Q: The target is the ECF RNA polymerase sigma factor SigE from Planctomycetia, possibly just one domain of it: MQHRNERSEDEPIDDETVNAGAAGDRDALRSIYEATSDRVFRLMVRMVGPQDADDLTQQTFVRAFTRLAQFSGQSKFQTWLYRLATNEALQHLRREKHRRTKQLIVEPTMLATDHVEQDERIAMLRQALDQLDPELRAIFTLKEESGLSYQQIAQTLDIPEGTVGSRLNRARRELRKLLE

The starting design is a 65-residue minibinder: MTDDEINELFDKLVMLYFQYILYGGYYRESYKRDGMSKETKRLLRKVRRIEKEFIVVKKILMAND

Modelled complex:
Amino acid sequence: MQHRNERSEDEPIDDETVNAGAAGDRDALRSIYEATSDRVFRLMVRMVGPQDADDLTQQTFVRAFTRLAQFSGQSKFQTWLYRLATNEALQHLRREKHRRTKQLIVEPTMLATDHVEQDERIAMLRQALDQLDPELRAIFTLKEESGLSYQQIAQTLDIPEGTVGSRLNRARRELRKLLE
Amino acid sequence: MTDDEINELFDKLVMLYFQYILYGGYYRESYKRDGMSKETKRLLRKVRRIEKEFIVVKKILMAND
Repeated sequence: MQHRNERSEDEPIDDETVNAGAAGDRDALRSIYEATSDRVFRLMVRMVGPQDADDLTQQTFVRAFTRLAQFSGQSKFQTWLYRLATNEALQHLRREKHRRTKQLIVEPTMLATDHVEQDERIAMLRQALDQLDPELRAIFTLKEESGLSYQQIAQTLDIPEGTVGSRLNRARRELRKLLE
Repeated sequence: MTDDEINELFDKLVMLYFQYILYGGYYRESYKRDGMSKETKRLLRKVRRIEKEFIVVKKILMAND
């Protein structure tokens, strides 16, 4: 008879599994990855776009599993993981700022049928978000994650909690200017 | 509208953009793997619905400076 665990995709991973993963238990590491990778991937799509998100998600988990023994438990594991993911994304965005626009080769059949990215209305918002300062973009991105409070956002970004609201308002003002 | 109402609509606009990017990616991967299967068509309908809602929210924001 199989044990059934009825955890939803929104439930945090338990401390025992995190501790086992920190001790090198590969089944625990796999469980951590399976429980959290979709959320990290969605964060990465929002931060860096779909083209680079898969690679950066993988890099985040390599780093997370290398550093898991250093996880102190002072924050929730998911906040700690989001900090690693956000830092990886911000580093990537800063590197891309110094490079010329990469030619992205899109499969011709996808371009020929229904290319969502070429819609003019969506392209304006994408361009505005791409021009937004990366730290302000991170504020917007983390606000959209389910269950994150201003305190959790502050912990993820390593900023004072009292600063989250004002920086979010600054991000909104700058994005609004870019869309005018 | 109040500043708080404008902020909520703007946050919704950004959220709809992120959903559009996410589901757009799912659609493209499904199309690449399986062509216009039932799942690919379902994903396209989802993307189209997100796009329509985005346009509505954007129109409200532009009308109310």

How does it sit on the target?

A: None of these binders has been made or tested; structures and binding effects alike are predictions. Two binder helices meet the target. On helix 1, F10 lies against target L175, R176 and L179, D11 pairs with target K143 and R172, and V14 touches target F140. Further along, Y17 rests on the target helix running through I122 and L129, while F18, I21 and L22 reach the area around target V45. Helix 2 brings F54 against target R121, I122 and L125. This design is the first baseline.

Q: What does F10Y do to the interaction with the target?

A: It is predicted to loosen it, so the baseline stays. The phenylalanine packs against target L175, R176 and L179, whereas the tyrosine design cannot be placed reliably. The added hydroxyl may be costly to bury beside two leucines.

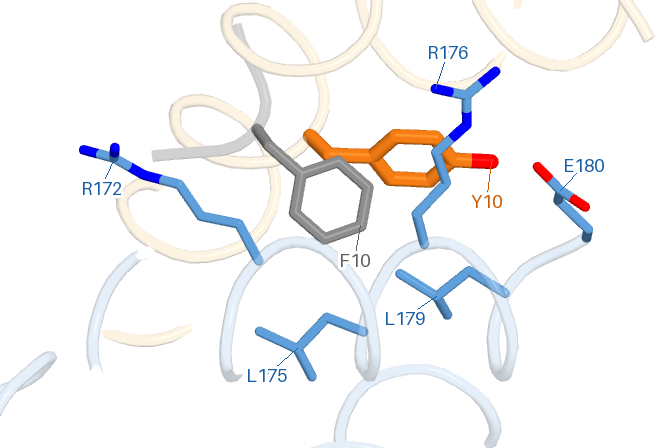
F10Y, with the old side chain gray, the new one orange, and target R172, L175, R176, L179 and E180 blue. Throughout, dashed lines are the polar contacts of just the one model drawn; the text follows the consensus of the predictions, so the two can differ.

Q: Could E51L give the binder a tighter hold?

A: No, the predicted hold is far looser, and E51 stays. This helix 2 glutamate lies near target D119, so removing its charge might seem helpful, yet the leucine design has no dependable bound arrangement. The contacts don't explain the loss.

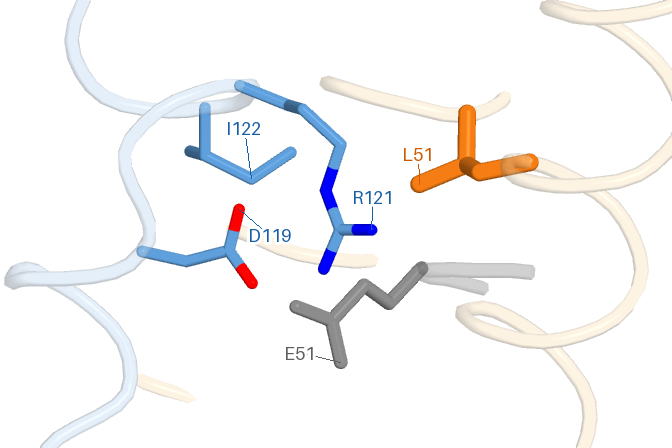
E51L laid onto the earlier design's pose, beside target D119, R121 and I122.

Q: I'm thinking about M15K. Is it worth it?

A: Not for binding; little change is expected, and M15 stays. On helix 1, the methionine lies against target E144, while lysine only grazes E144 and R46, forming no salt bridge. The binder shifts, gaining some contacts and losing others, which may cancel out.

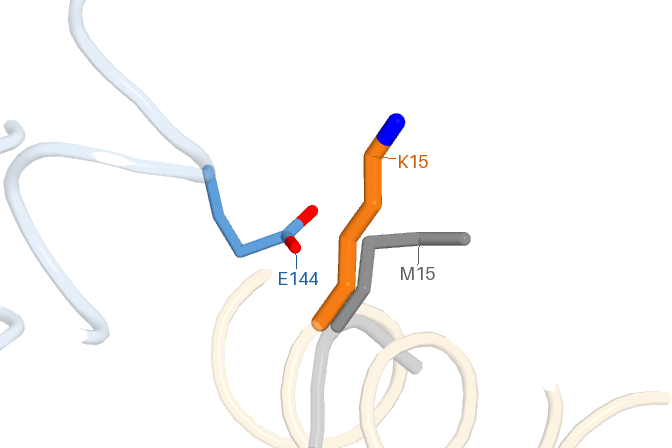
M15K beside target E144.

Q: Is D11N neutral as far as binding goes?

A: No, it's predicted to be detrimental, so D11 stays. The aspartate forms salt bridges with target K143 and R172, and with asparagine the binder's placement becomes uncertain. The two side chains are similar in size, which suggests that the negative charge matters.

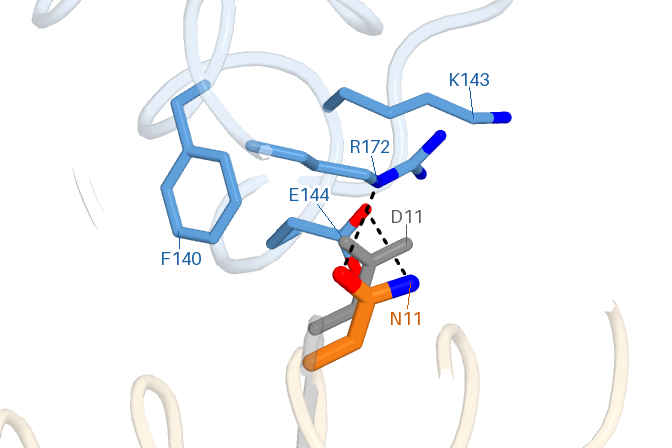
D11N among target F140, K143, E144 and R172.

Q: Is F18D likely to strengthen binding?

A: No, it's predicted to be about neutral, and F18 stays. The ring contacts target R46 and L129; aspartate instead touches target R42 and forms a salt bridge with R46. The binder shifts, and its Y17, Y20 and L22 each lose a contact. New polar interactions may offset the lost packing.

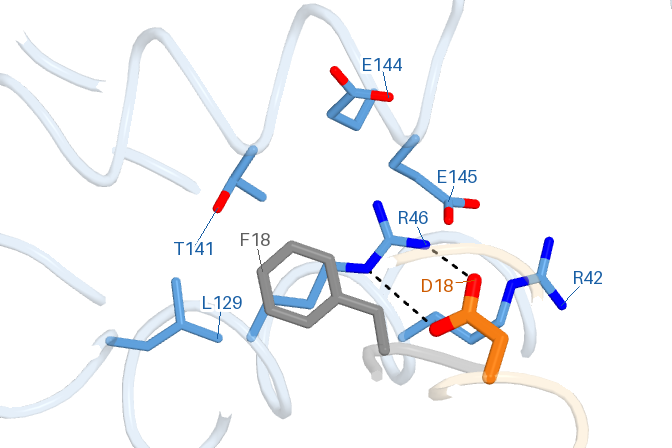
F18D with target R42, R46, L129, T141, E144 and E145.

Q: Say what V14I does to the interaction.

A: Nothing notable; the modelled interaction holds, and V14 stays. Isoleucine keeps valine's contact with target F140 and reaches target L125, while binder F54 loses target R121. The extra carbon seems tolerated here without adding much.

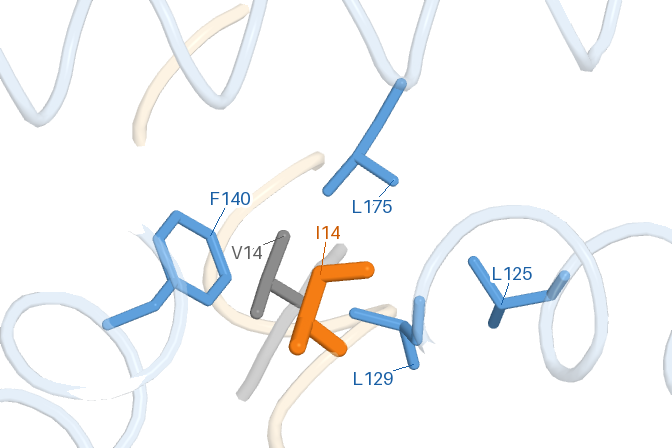
V14I among target L125, L129, F140 and L175.

Q: Could F10V tighten the hold on the target?

A: Yes, a tighter hold is predicted, and this becomes the baseline. Valine gives up the ring's contacts with target L175 and L179, keeps R176 and adds R172. Binder I6 now meets target R176, and binder F18 reaches target F140 and T141. A smaller nonpolar residue may let helix 1 settle more snugly.

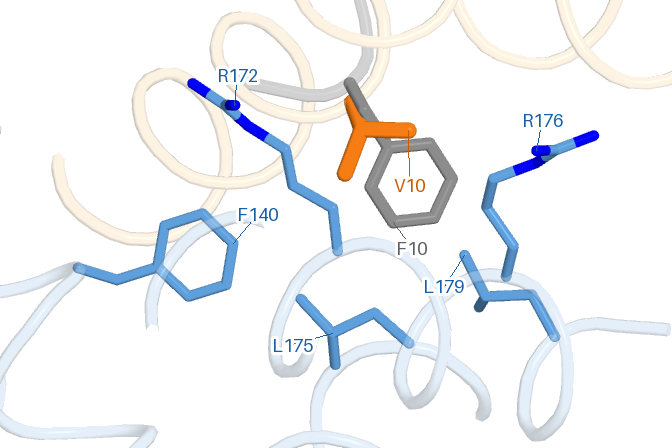
F10V with target F140, R172, L175, R176 and L179.

Q: Would I21F be worth making?

A: Probably not; binding is predicted to fall sharply, so I21 stays. Isoleucine sits on target V45, and phenylalanine spreads across V45, G49 and P50. However, binder Y17 loses target I122 and binder I55 loses target R121. The bulky ring may gain its local contacts at the expense of the wider fit.

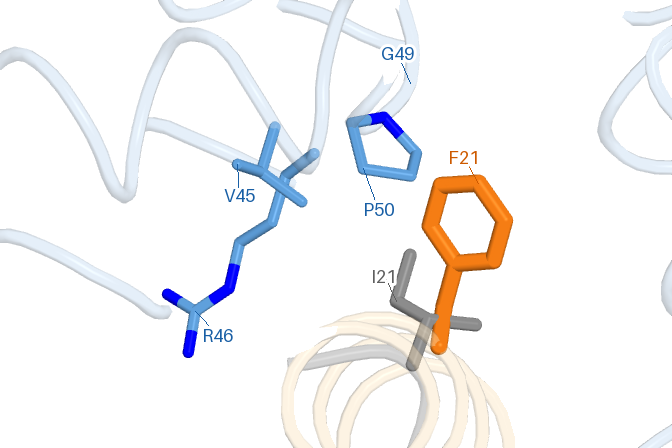
I21F near target V45, R46, G49 and P50.

Q: Is I21V a neutral change?

A: No, it's computed to be detrimental and is dropped. Where isoleucine packs against target V45, the shorter valine only brushes V45, P50 and I105. Binder F18 also loses target E144. With both a larger and a smaller residue faring worse, this spot appears to suit isoleucine's size.

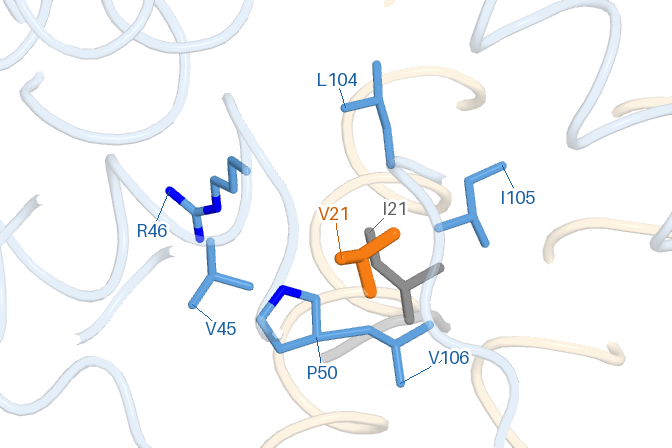
I21V near target V45, R46, P50, L104, I105 and V106.

Q: With V10 in place, is V14I likely to strengthen binding?

A: No, it's predicted to weaken it, and V14 stays. Isoleucine keeps target F140 and adds L175, but the binder shifts and its F18 loses target T141 and E144. The same change is neutral alongside F10, so the fit with V10 may leave less room at position 14.

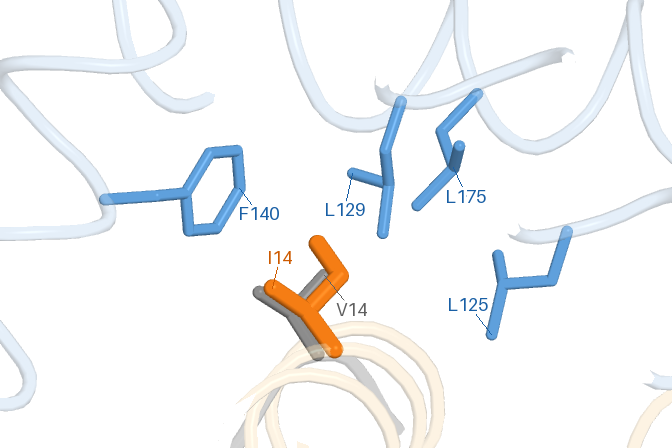
V14I in the V10 design, with target L125, L129, F140 and L175.

Q: What does Y17N do to the interaction?

A: It greatly loosens the predicted interaction, so Y17 stays. Tyrosine spans target I122, L125, R126 and L129, and with asparagine no convincing complex emerges. A short polar side chain probably cannot cover that largely nonpolar surface.

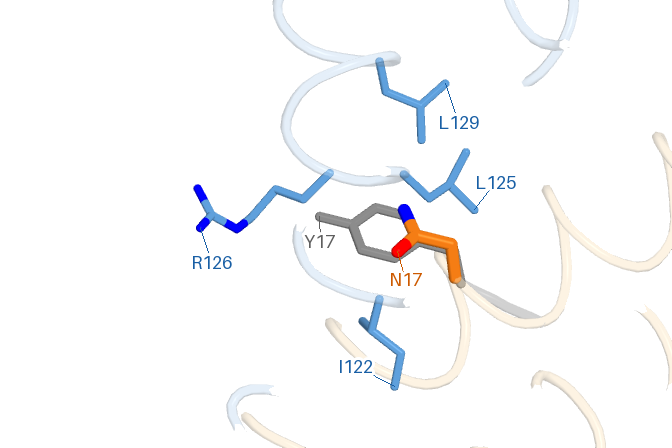
Y17N laid onto the earlier design's pose, with target I122, L125, R126 and L129.

Q: Could D65L give the binder a firmer hold?

A: Yes, the computed hold is firmer, and L65 joins V10 in the baseline. At the binder's C-terminal tail, aspartate sits close to target E180, another negative charge. Leucine instead packs against target R176 and E180, probably replacing repulsion with useful contact. Binder L13, K58 and M62 also pick up target L125, M124 and L179, respectively.

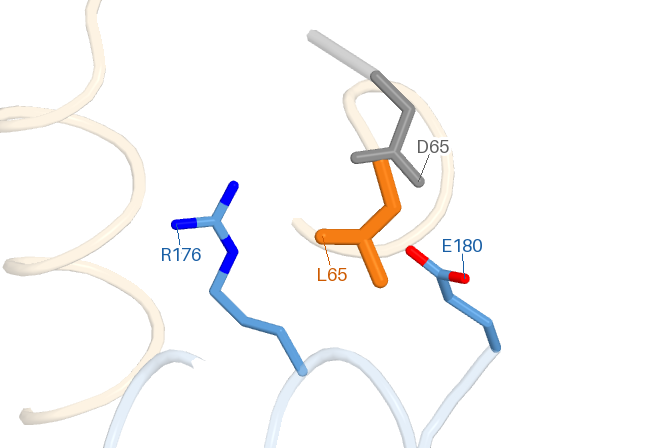
D65L beside target R176 and E180.

Q: How about I6K? Is it worth it?

A: Probably not; binding is expected to fall, and I6 stays. Early in helix 1, isoleucine leans on target R176. Lysine still touches that arginine but puts a positive charge next to it, and the repulsion likely explains the loss.

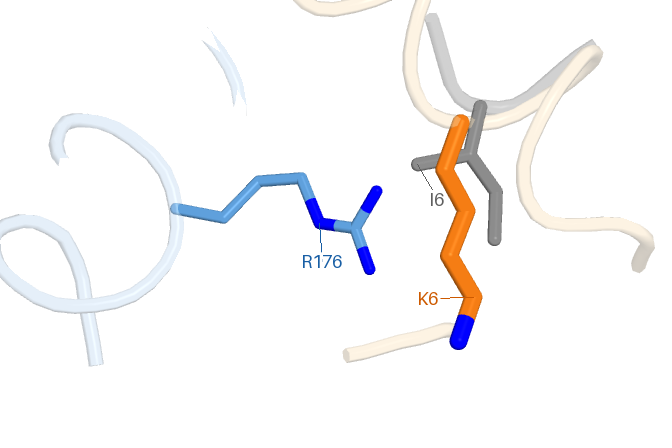
I6K beside target R176.

Q: Is Y20F neutral for binding?

A: Yes, it's predicted to be neutral, and the baseline keeps Y20. This helix 1 tyrosine rests on target I122, and phenylalanine keeps that contact while adding target V116. The hydroxyl seems dispensable in this baseline.

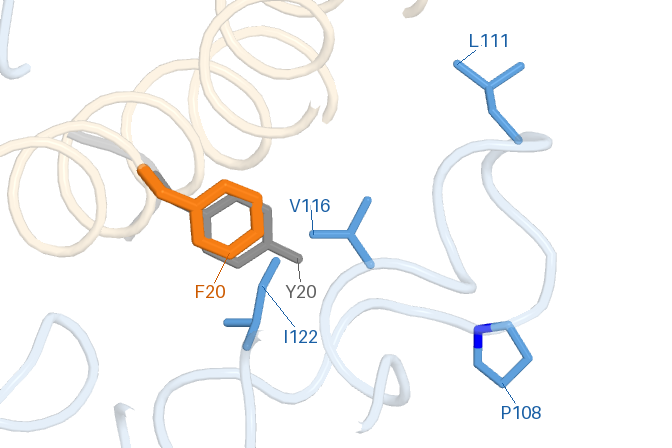
Y20F with target P108, L111, V116 and I122.

Q: Is V14A likely to make binding stronger?

A: No, much weaker binding is predicted, so V14 stays. Alanine still touches target F140, but the binder moves, and its Y17, F18 and K58 lose target I122, E144 and M124, respectively. Valine may act as a spacer that seats the helix, with alanine too small and isoleucine at best tolerated.

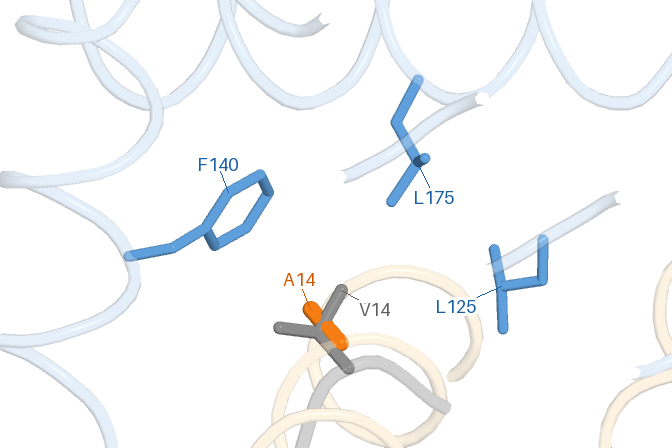
V14A among target L125, F140 and L175.

Q: Say what Y17E does to the interaction with the target.

A: It is expected to loosen it severely, and Y17 stays. The ring's packing on target I122, L125, R126 and L129 gives way to a complex too uncertain to interpret. Glutamate could in principle pair with R126, but this result and Y17N both suggest that the patch needs a broad hydrophobic face.

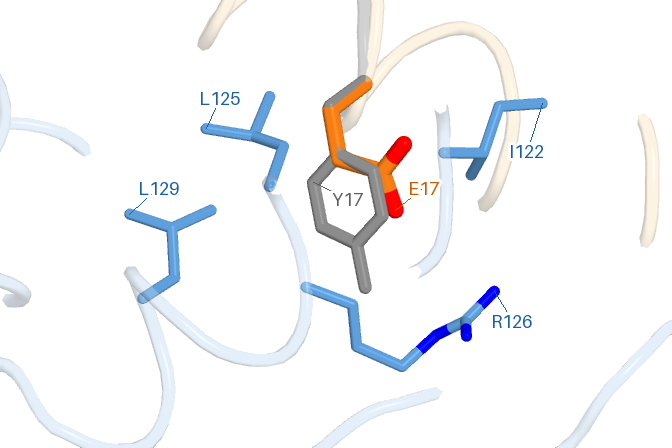
Y17E laid onto the earlier design's pose, with target I122, L125, R126 and L129.

Q: Could K58F give the binder a tighter hold?

A: Yes, a far tighter hold is predicted, and F58 is carried forward. On helix 2, lysine touches target M124. Phenylalanine packs against both M124 and R121, and binder I55 gains target D119. An aromatic ring suits methionine and can lie along an arginine, and removing a positive charge near R121 may help too.

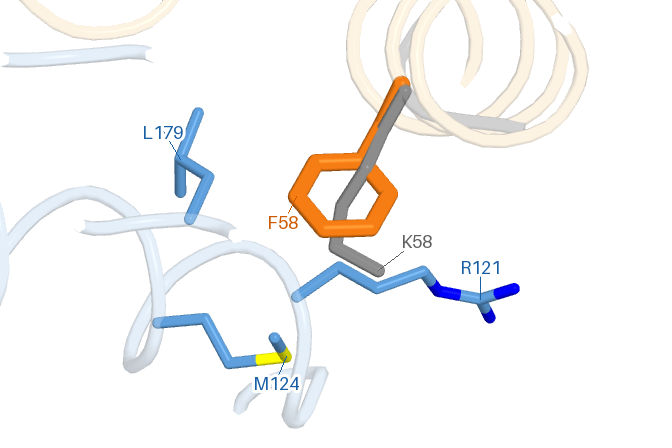
K58F with target R121, M124 and L179.

Q: Which design comes out best overall?

A: F10V+D65L+K58F, which is predicted to bind far better than the start and has a confidently modelled interface. Its sequence is: MTDDEINELVDKLVMLYFQYILYGGYYRESYKRDGMSKETKRLLRKVRRIEKEFIVVFKILMANL

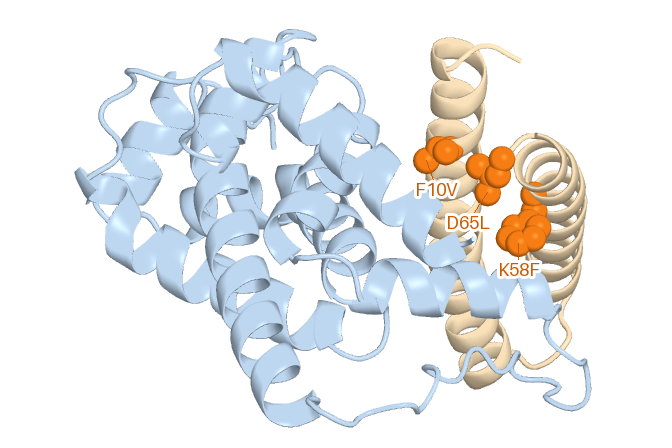
The whole final complex, with the target pale blue, the binder pale orange, and the side chains changed by F10V+D65L+K58F as orange spheres.

Q: What does this target want from a binder?

A: On helix 1, the predictions favor a large ring at position 17 over target I122, L125 and L129, and a negative charge at 11 to pair with target K143 and R172. Around these, they favor nonpolar side chains of closely matched size: valine at 10, valine at 14 against target F140, and isoleucine at 21 against target V45. Binder positions 15, 18 and 20 tolerate the changes tried.

On helix 2, the favored design sets phenylalanines at 54 and 58 against the target stretch from R121 to L125, though only 58 is varied. It keeps E51, for reasons the contacts leave unclear, and ends in a leucine against target R176.

The predictions argue against replacing binder Y17 with a smaller polar residue, neutralizing D11, or resizing V14 and I21. They also disfavor a positive charge beside target R176 or a negative one beside target E180. Extra local contact appears to help only when the rest of the binder stays well seated.